# Side-chain substitutions in a minibinder against a Cupriavidus DUF596 protein

The target was a DUF596 domain-containing protein from Cupriavidus.

Target sequence: MFSKERAEEIAYLTEGMALDAVWMYVRQDYGKFEDSKNAFFWLLGRFLDSGVIKIGKRGNIIKGDSSDIVELFRRSFPLSEEELEEGTGLAIWFFSDSCPGGAVWIGENGEEEWT

Starting minibinder sequence: MKKIIKELENFIKLLIEKFNKAVDVISNFFKKLKKDPGSISSSSTIIAGLAMIAYVKTLKQIVKATKKLEKLKKLQ

Here is the predicted structure of the unmutated complex.
Amino acid sequence: MFSKERAEEIAYLTEGMALDAVWMYVRQDYGKFEDSKNAFFWLLGRFLDSGVIKIGKRGNIIKGDSSDIVELFRRSFPLSEEELEEGTGLAIWFFSDSCPGGAVWIGENGEEEWT
Amino acid sequence: MKKIIKELENFIKLLIEKFNKAVDVISNFFKKLKKDPGSISSSSTIIAGLAMIAYVKTLKQIVKATKKLEKLKKLQ
């Protein structure tokens, strides 16, 4: 998995952006789809635990422990890069109804930045 | 600081590539819709819609990344 320092770098670089941007950084650092998928779930769990992100869908913050939310992503995540991209070269699954939700970045004062 | 600036510059290049892919998907969908509307499947329509979302989100990501890069360069 990522080092603590690398996880903090990715959070800084992707702050205010949708989860597909986070996936781009994960894909850069891991060569195999399955390794990237596992690293993404670890990273998401870390962002949820630290409170820098919440997950929202249709204007509602998803409730639950970080592990419960990560499990929603794990269960729904595509089994292959082809399924994730549908031939577009884009991780369009992140914008589909199958995705549990999108990133909501949380500022120092609790302000929400919906992606 | 120089490492982060270079990484962000590379990220912006990747975002521009992603944006161009979204434009290509959307453009090809509308070209086919114009030429042969009977060949358009519901799945290809859904994929085009998701590419339109990717188009908008990637543009926002490019703007954010560019502003972040400008701030970092002023701190050098």
């Amino acid at each position: 998995m990522f080092s603590k320092e690398r996880a903090e770098e990715i959070a800084y670089l992707t702050e205010g952006m949708a989860l597909d941007a986070v996936w781009m950084y994960v894909r850069q650092d891991y060569g195999k789809f399955e390794d990237s998928k596992n690293a993404f779930f670890w990273l998401l769990g870390r962002f949820l635990d630290s409170g820098v992100i919440k997950i929202g869908k249709r204007g509602n913050i998803i409730k639950g422990d970080s592990s419960d939310i990560v499990e929603l992503f794990r269960r729904s995540f595509p089994l292959s890069e082809e399924e994730l991209e549908e031939g577009t070269g884009l991780a369009i699954w992140f914008f589909s109804d199958s995705c549990p939700g999108g990133a909501v970045w949380i500022g120092e004062n609790g302000e929400e930045e919906w992606t | 600081m120089k490492k982060i600036i270079k990484e962000l510059e590379n990220f912006i290049k990747l975002l521009i590539e992603k944006f161009n892919k979204a434009v290509d998907v959307i453009s090809n969908f509308f070209k086919k819709l114009k030429k042969d509307p009977g060949s358009i499947s519901s799945s290809s329509t859904i994929i085009a819609g998701l590419a339109m979302i990717a188009y908008v989100k990637t543009l926002k990501q490019i703007v954010k990344a560019t502003k972040k890069l400008e701030k970092l360069k002023k701190l050098q």

All structures and binding effects described here were predicted by computation, and none was measured.

## The region around target Leu90 and Ile92

The first variant combined I47Y and K57V. Binder Ile47 had rested against target Glu86 and Ile92, while binder Lys57 touched target Phe95 and hydrogen-bonded to the backbone of Thr115. Predicted binding was unchanged, so the starting design remained the incumbent, the best design so far. The tyrosine added a hydrogen bond to Glu86, and the valine kept only the Phe95 contact. Gain and loss may have cancelled, or neither mattered much.

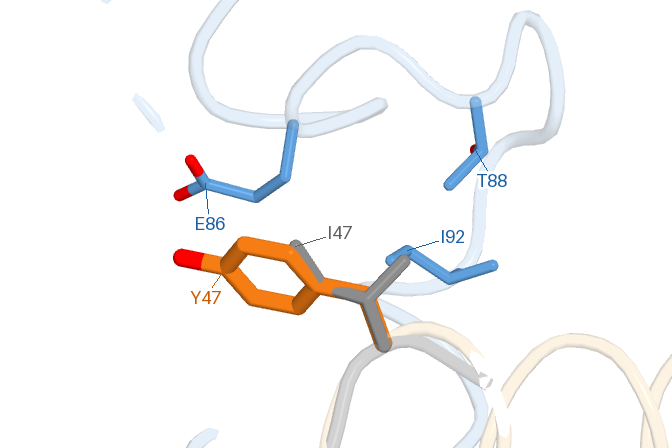
I47Y is shown with target Glu86, Thr88 and Ile92, with the old side chain gray, the new one orange and target residues blue, as in all close-ups. Here and below, any dashes link polar atoms that lie close in one sampled model; the discussion ignores those that don't recur across predictions.

L50F and L72E came next. Binder Leu50 had lain against target Ile92, Phe95 and Ser96, and binder Leu72 against target Tyr12. Predicted affinity hardly moved, and neither substitution was kept. The phenylalanine met the same partners as the leucine, suggesting room for a ring, while the glutamate exchanged a nonpolar contact with Tyr12 for a hydrogen bond.

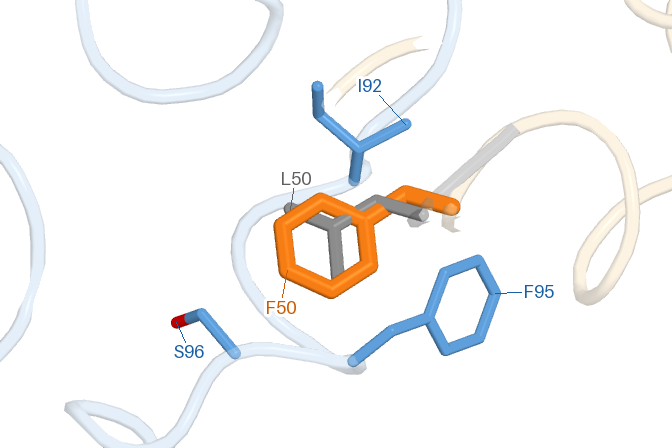
L50F is shown with target Ile92, Phe95 and Ser96.

Another variant paired L15F, at a binder leucine touching target Met24, with I47K, at the isoleucine beside target Glu86 and Ile92. The pair was computed to be neutral and was dropped. The phenylalanine also reached target Met17 and Ala21, but binder Phe11 lost Met17, so contact may simply have been redistributed. The lysine left Ile92 for target Thr88 and a hydrogen bond to the Glu86 backbone.

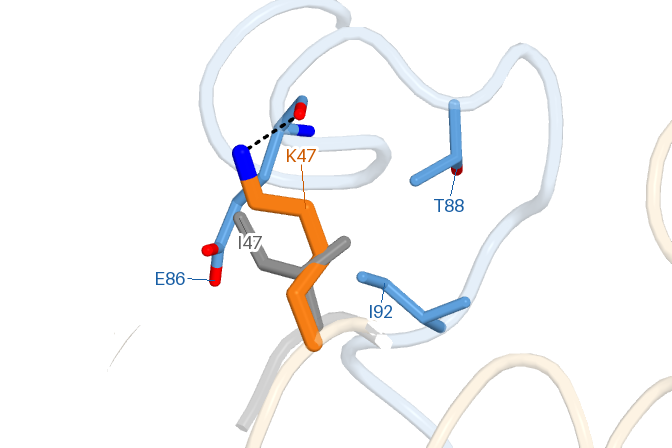
I47K is shown with target Glu86, Thr88 and Ile92.

K21R replaced a binder lysine lying along target Gly89 and Leu90. Predicted binding stayed level, and the incumbent stood. The arginine kept both contacts and hydrogen-bonded to the Gly89 backbone, a bond that probably gained little over hydration on this loop.

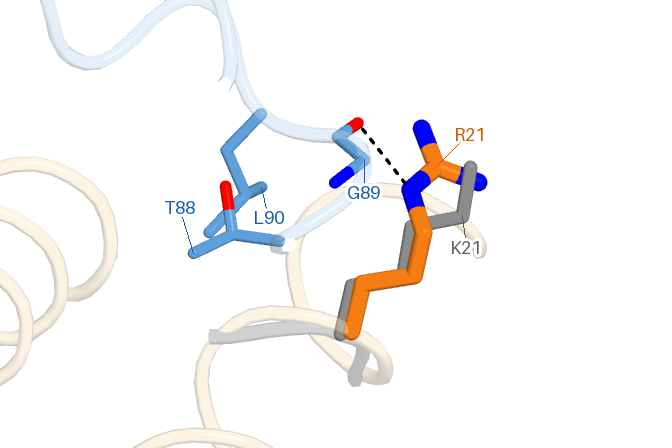
K21R is shown with target Thr88, Gly89 and Leu90.

## Along the binder's second helix

K68R altered a binder lysine that touched target Tyr12 and hydrogen-bonded to the backbones of Tyr12 and Leu13. The variant was an equivalent predicted binder and was set aside. The arginine stayed against Tyr12 and bonded to the backbones of target Leu13 and Glu15, apparently an even exchange.

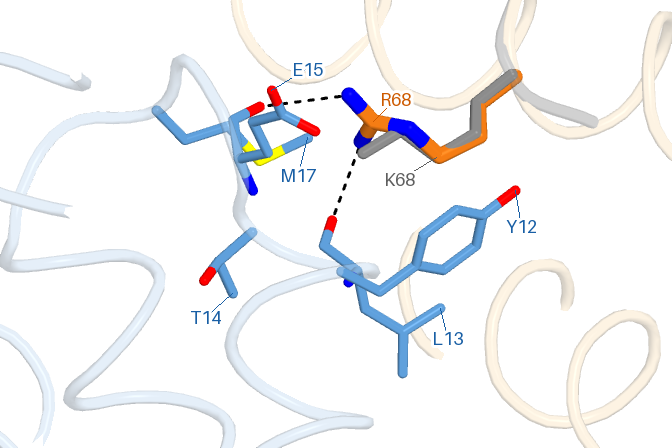
K68R is shown with target Tyr12, Leu13, Thr14, Glu15 and Met17.

Q61N shortened a binder glutamine that touched target Met17 and hydrogen-bonded to Asp20. Predicted affinity was about the same, and the incumbent kept its glutamine. The asparagine held Met17 but lost Asp20, while binder Lys18 gained a hydrogen bond to the backbone of target Gly89. The Asp20 bond thus seemed dispensable.

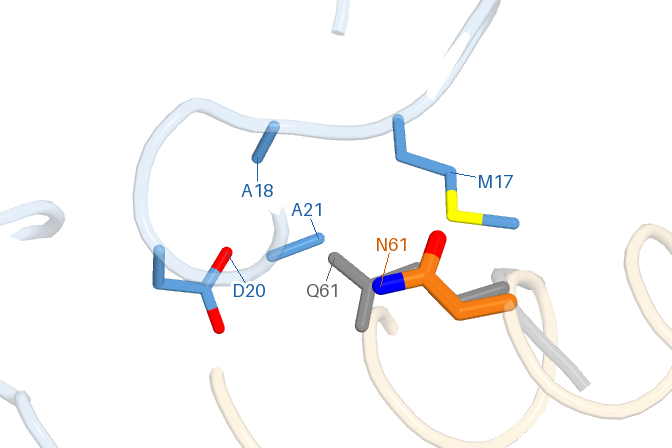
Q61N is shown with target Met17, Ala18, Asp20 and Ala21.

K68I returned to the binder lysine bonded to the backbones of target Tyr12 and Leu13. Predicted binding was again unchanged, and the substitution was not adopted. Isoleucine, whose side chain cannot form hydrogen bonds, retained only the contact with Tyr12. Together with K68R, this suggested that those backbone bonds contributed little.

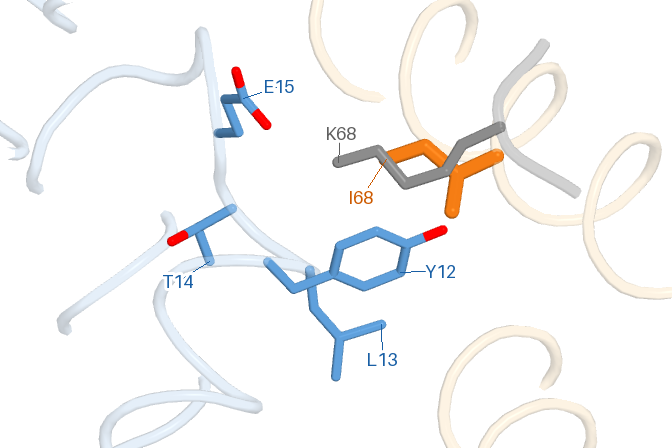
K68I is shown with target Tyr12, Leu13, Thr14 and Glu15.

I53Y replaced a binder isoleucine resting on target Phe95. Predicted binding was weaker, and the isoleucine stayed. The tyrosine also touched only Phe95, so the contacts did not explain the loss. Its larger, more polar ring may have fitted less well against that side chain.

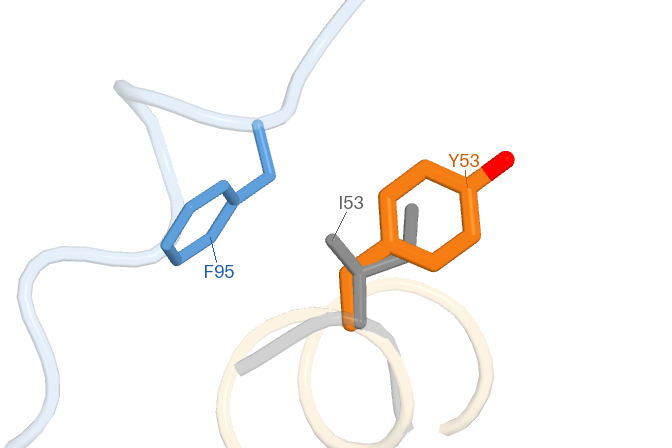
I53Y is shown with target Phe95.

## The surface around target Leu13 and Met17

F11Y was combined with Q61M. Binder Phe11 had sat among target Met17, Ala21, Met24 and Tyr25, and binder Gln61 beside target Met17 and Asp20. The pair was computed to be unfavorable and was discarded. The tyrosine kept the same neighbors, while the methionine lost the Asp20 bond and spread over target Met17, Ala18 and Ala21. Placing a hydroxyl in a largely nonpolar patch could have been costly, as could crowding by the methionine, and the two were not separated.

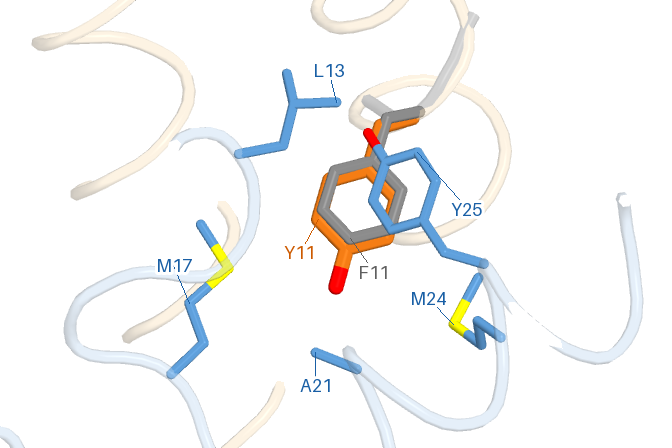
F11Y is shown with target Leu13, Met17, Ala21, Met24 and Tyr25.

E7L was combined with F11L. Binder Glu7 had formed a salt bridge with target Arg6 but lay near the like charge of Glu9, and binder Phe11 occupied the patch from target Met17 to Tyr25. Predicted binding was stronger, and this variant became the incumbent. Binder Leu7 touched target Glu9 and Leu13, and binder Leu11 touched target Leu13, Met17 and Tyr25. Relief of charge repulsion and fuller nonpolar cover of Leu13 plausibly outweighed the lost salt bridge, although neither substitution could be credited alone.

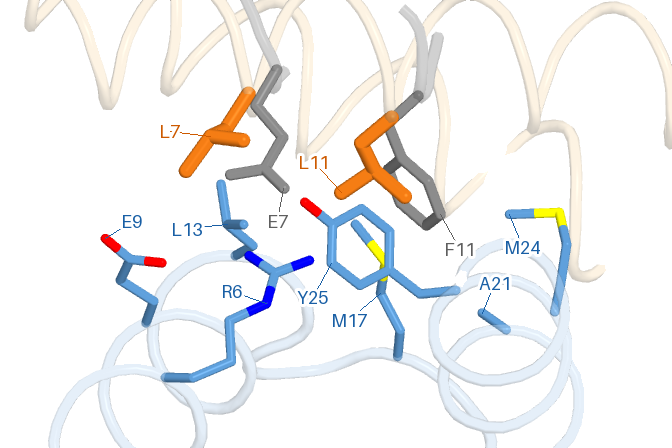
F11L and E7L are shown with target Arg6, Glu9, Leu13, Met17, Ala21, Met24 and Tyr25.

Q61N was then made in this incumbent, where binder Gln61 touched target Met17 but no longer bonded to Asp20. Predicted affinity increased, and the substitution was carried forward with E7L and F11L. The asparagine still touched only Met17. Elsewhere, binder Lys18 traded its salt bridge with target Asp20 for a hydrogen bond to the Gly89 backbone, and binder Ala22 met target Leu90. Shortening the side chain may have let the helices settle differently, now with no Asp20 bond at position 61 to forfeit. The same substitution had been neutral earlier, so its value appeared to depend on its surroundings.

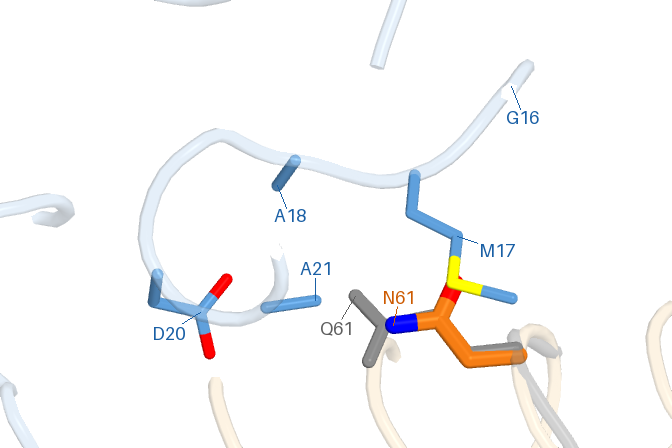
Q61N is shown with target Gly16, Met17, Ala18, Asp20 and Ala21.

N61D put a charge on the binder residue beside target Met17. Predicted binding was essentially unchanged, and the asparagine was retained. The aspartate kept Met17 but lay near the like charge of target Asp20, while binder Lys18 regained its salt bridge to Asp20, possibly offsetting the repulsion.

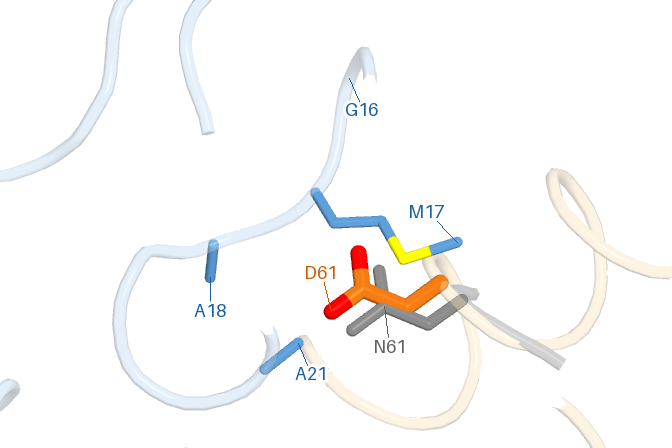
N61D is shown with target Gly16, Met17, Ala18 and Ala21.

## Contacts with target Leu90 and Phe95

A22L and I53V changed binder Ala22, which touched target Leu90, and binder Ile53, which touched target Phe95. The variant was a poorer predicted binder and was rejected. Both new residues kept their predecessors' partners, leaving the cause unclear. The leucine may have been too large, or the valine too small to cover Phe95. The latter reading, taken with I53Y, would imply a narrow size preference at position 53.

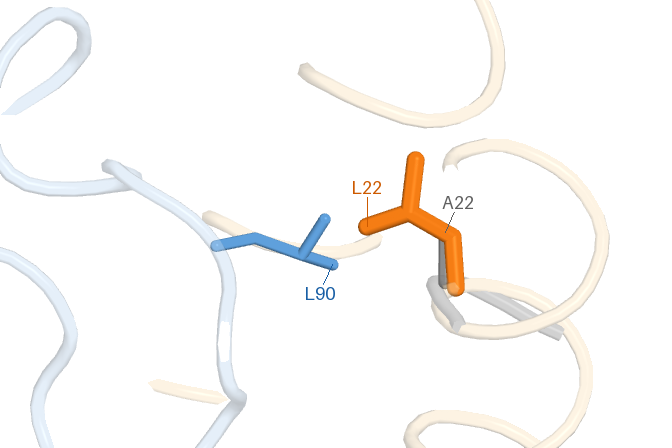
A22L is shown with target Leu90.

V25Y enlarged a binder valine touching target Thr88. The substitution was computed to be neutral, leaving the incumbent in place. The tyrosine found no partner beyond Thr88, and binder Lys21 lost contact with target Leu90. Much of the ring probably faced solvent.

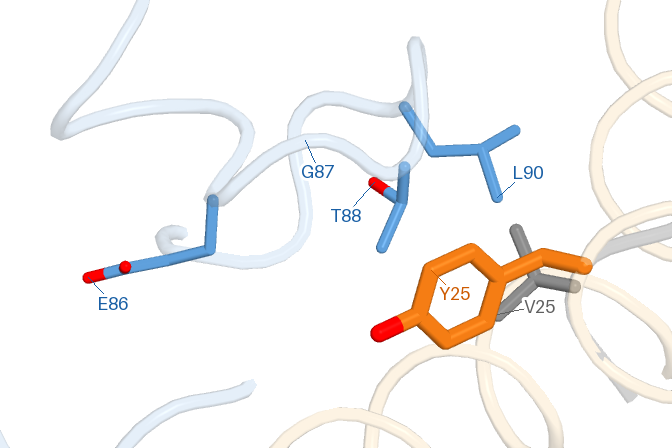
V25Y is shown with target Glu86, Gly87, Thr88 and Leu90.

L50Y and A54F were introduced together. Binder Leu50 had contacted target Ile92, Phe95 and Ser96, and binder Ala54 only Phe95. Predicted binding was sharply reduced, and both were discarded. The tyrosine kept the leucine's partners, whereas the phenylalanine extended to target Asp20 and Leu90. Binder Ile4, Leu11 and Ala22 lost their respective contacts with target Leu13, Met17 and Leu90. Since a ring at position 50 had been tolerated earlier, bulk at position 54 was the likelier cause, perhaps wedging the proteins apart, though neither substitution was tested alone.

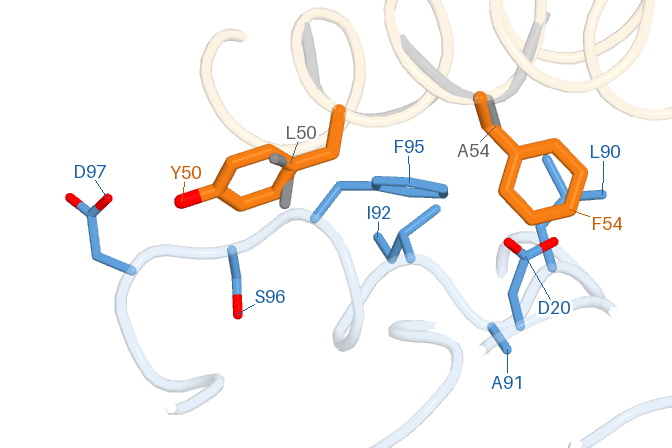
L50Y and A54F are shown with target Asp20, Leu90, Ala91, Ile92, Phe95, Ser96 and Asp97.

A54S altered the same binder alanine against target Phe95. Predicted affinity held steady, and the incumbent was retained. The serine kept that contact and formed no hydrogen bond with the target, consistent with a site more sensitive to size than to modest polarity.

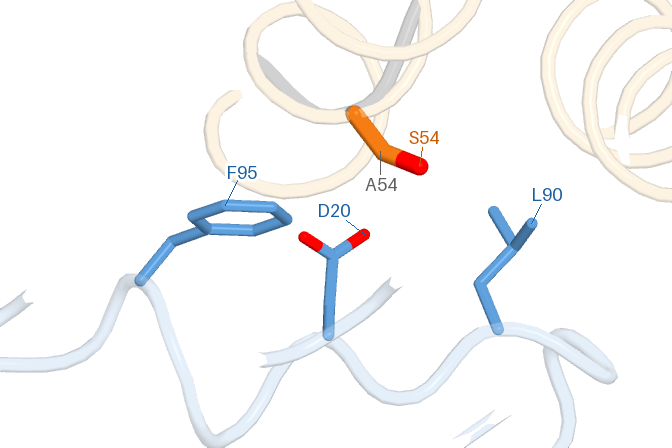
A54S is shown with target Asp20, Leu90 and Phe95.

## The target's N-terminal region and its surroundings

L11A truncated the binder leucine lying among target Leu13, Met17 and Tyr25. Predicted affinity decreased, so the leucine remained. The alanine only grazed Tyr25, binder Ile4 lost target Leu13, and binder Ala22 lost target Leu90. This single substitution indicated that the patch depended on a substantial nonpolar side chain at position 11.

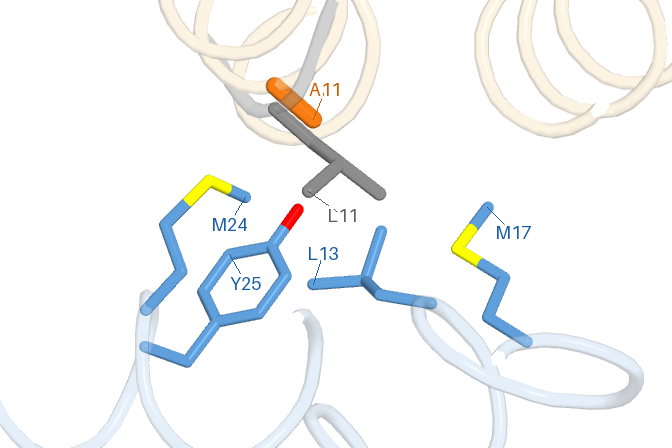
L11A is shown with target Leu13, Met17, Met24 and Tyr25.

K3N and K64R replaced binder lysines that formed salt bridges, Lys3 with target Glu9 and Lys64 with target Glu113. Lys64 also touched target Gly16. Predicted binding was unchanged, and neither substitution was carried forward. The asparagine made scant contact with Glu9, while the arginine preserved the lysine's interactions and added a hydrogen bond to the backbone of target Glu15. These peripheral changes were probably either minor or offsetting.

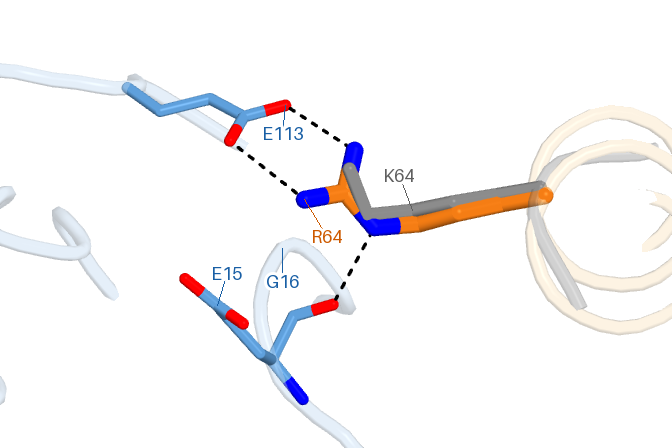
K64R is shown with target Glu15, Gly16 and Glu113.

I4M was paired with K18Y. Binder Ile4 had touched target Tyr12 and Leu13, while binder Lys18 lay across target Met24 and Leu90 and bonded to the Gly89 backbone. The variant was neither a better nor a poorer predicted binder, and the incumbent stood. The methionine additionally reached target Glu9. The tyrosine kept Met24 and Leu90 and bonded instead to the backbone of target Ala91, apparently serving much as the lysine had.

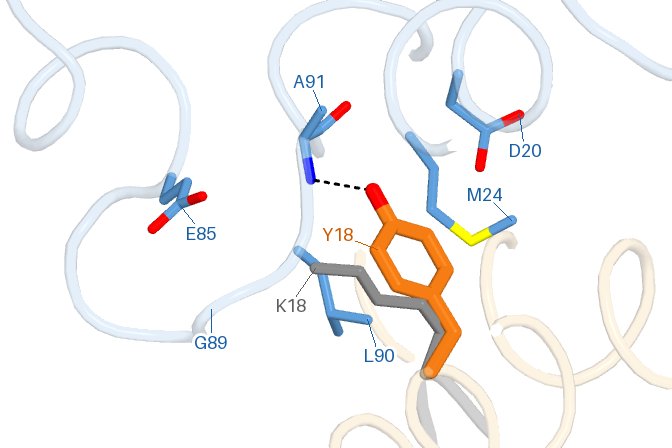
K18Y is shown with target Asp20, Met24, Glu85, Gly89, Leu90 and Ala91.

## The interface as a whole

The best design carried E7L, F11L and Q61N. Its predicted binding was far stronger than that of the starting design, and its interface was modelled with confidence.

Final minibinder sequence: MKKIIKLLENLIKLLIEKFNKAVDVISNFFKKLKKDPGSISSSSTIIAGLAMIAYVKTLKNIVKATKKLEKLKKLQ

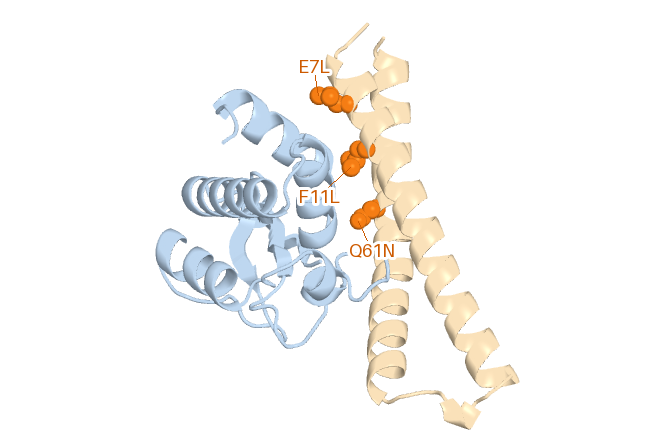
The final complex is shown with the target pale blue, the binder pale orange and the side chains that differ from the start as orange spheres.

The predictions favored nonpolar cover of target Leu13, Met17, Met24 and Tyr25, supplied by binder Ile4, Leu7, Leu8, Leu11, Leu14 and Leu15. Leucines at positions 7 and 11 were favorable as a pair, and position 11 needed more bulk than alanine. Beside target Met17, a short polar residue suited binder position 61 once those leucines were present, with asparagine and aspartate faring alike.

Around target Leu90 and Phe95, the predictions favored preserving the existing fit: isoleucine at binder position 53, alanine or serine at 54, and leucine at 50, where phenylalanine also seemed tolerated. Tyrosine at 53 was disfavored on its own. The pairs L50Y with A54F, A22L with I53V, and F11Y with Q61M were also ones to avoid, the first most of all.

Binder positions 3, 21, 25, 47, 57, 64, 68 and 72 accepted changes with little predicted effect, and variants that added hydrogen bonds from these positions brought no gain. Overall, the predictions favored well-sized aliphatic side chains on the target's nonpolar patches over additional polar contacts around them.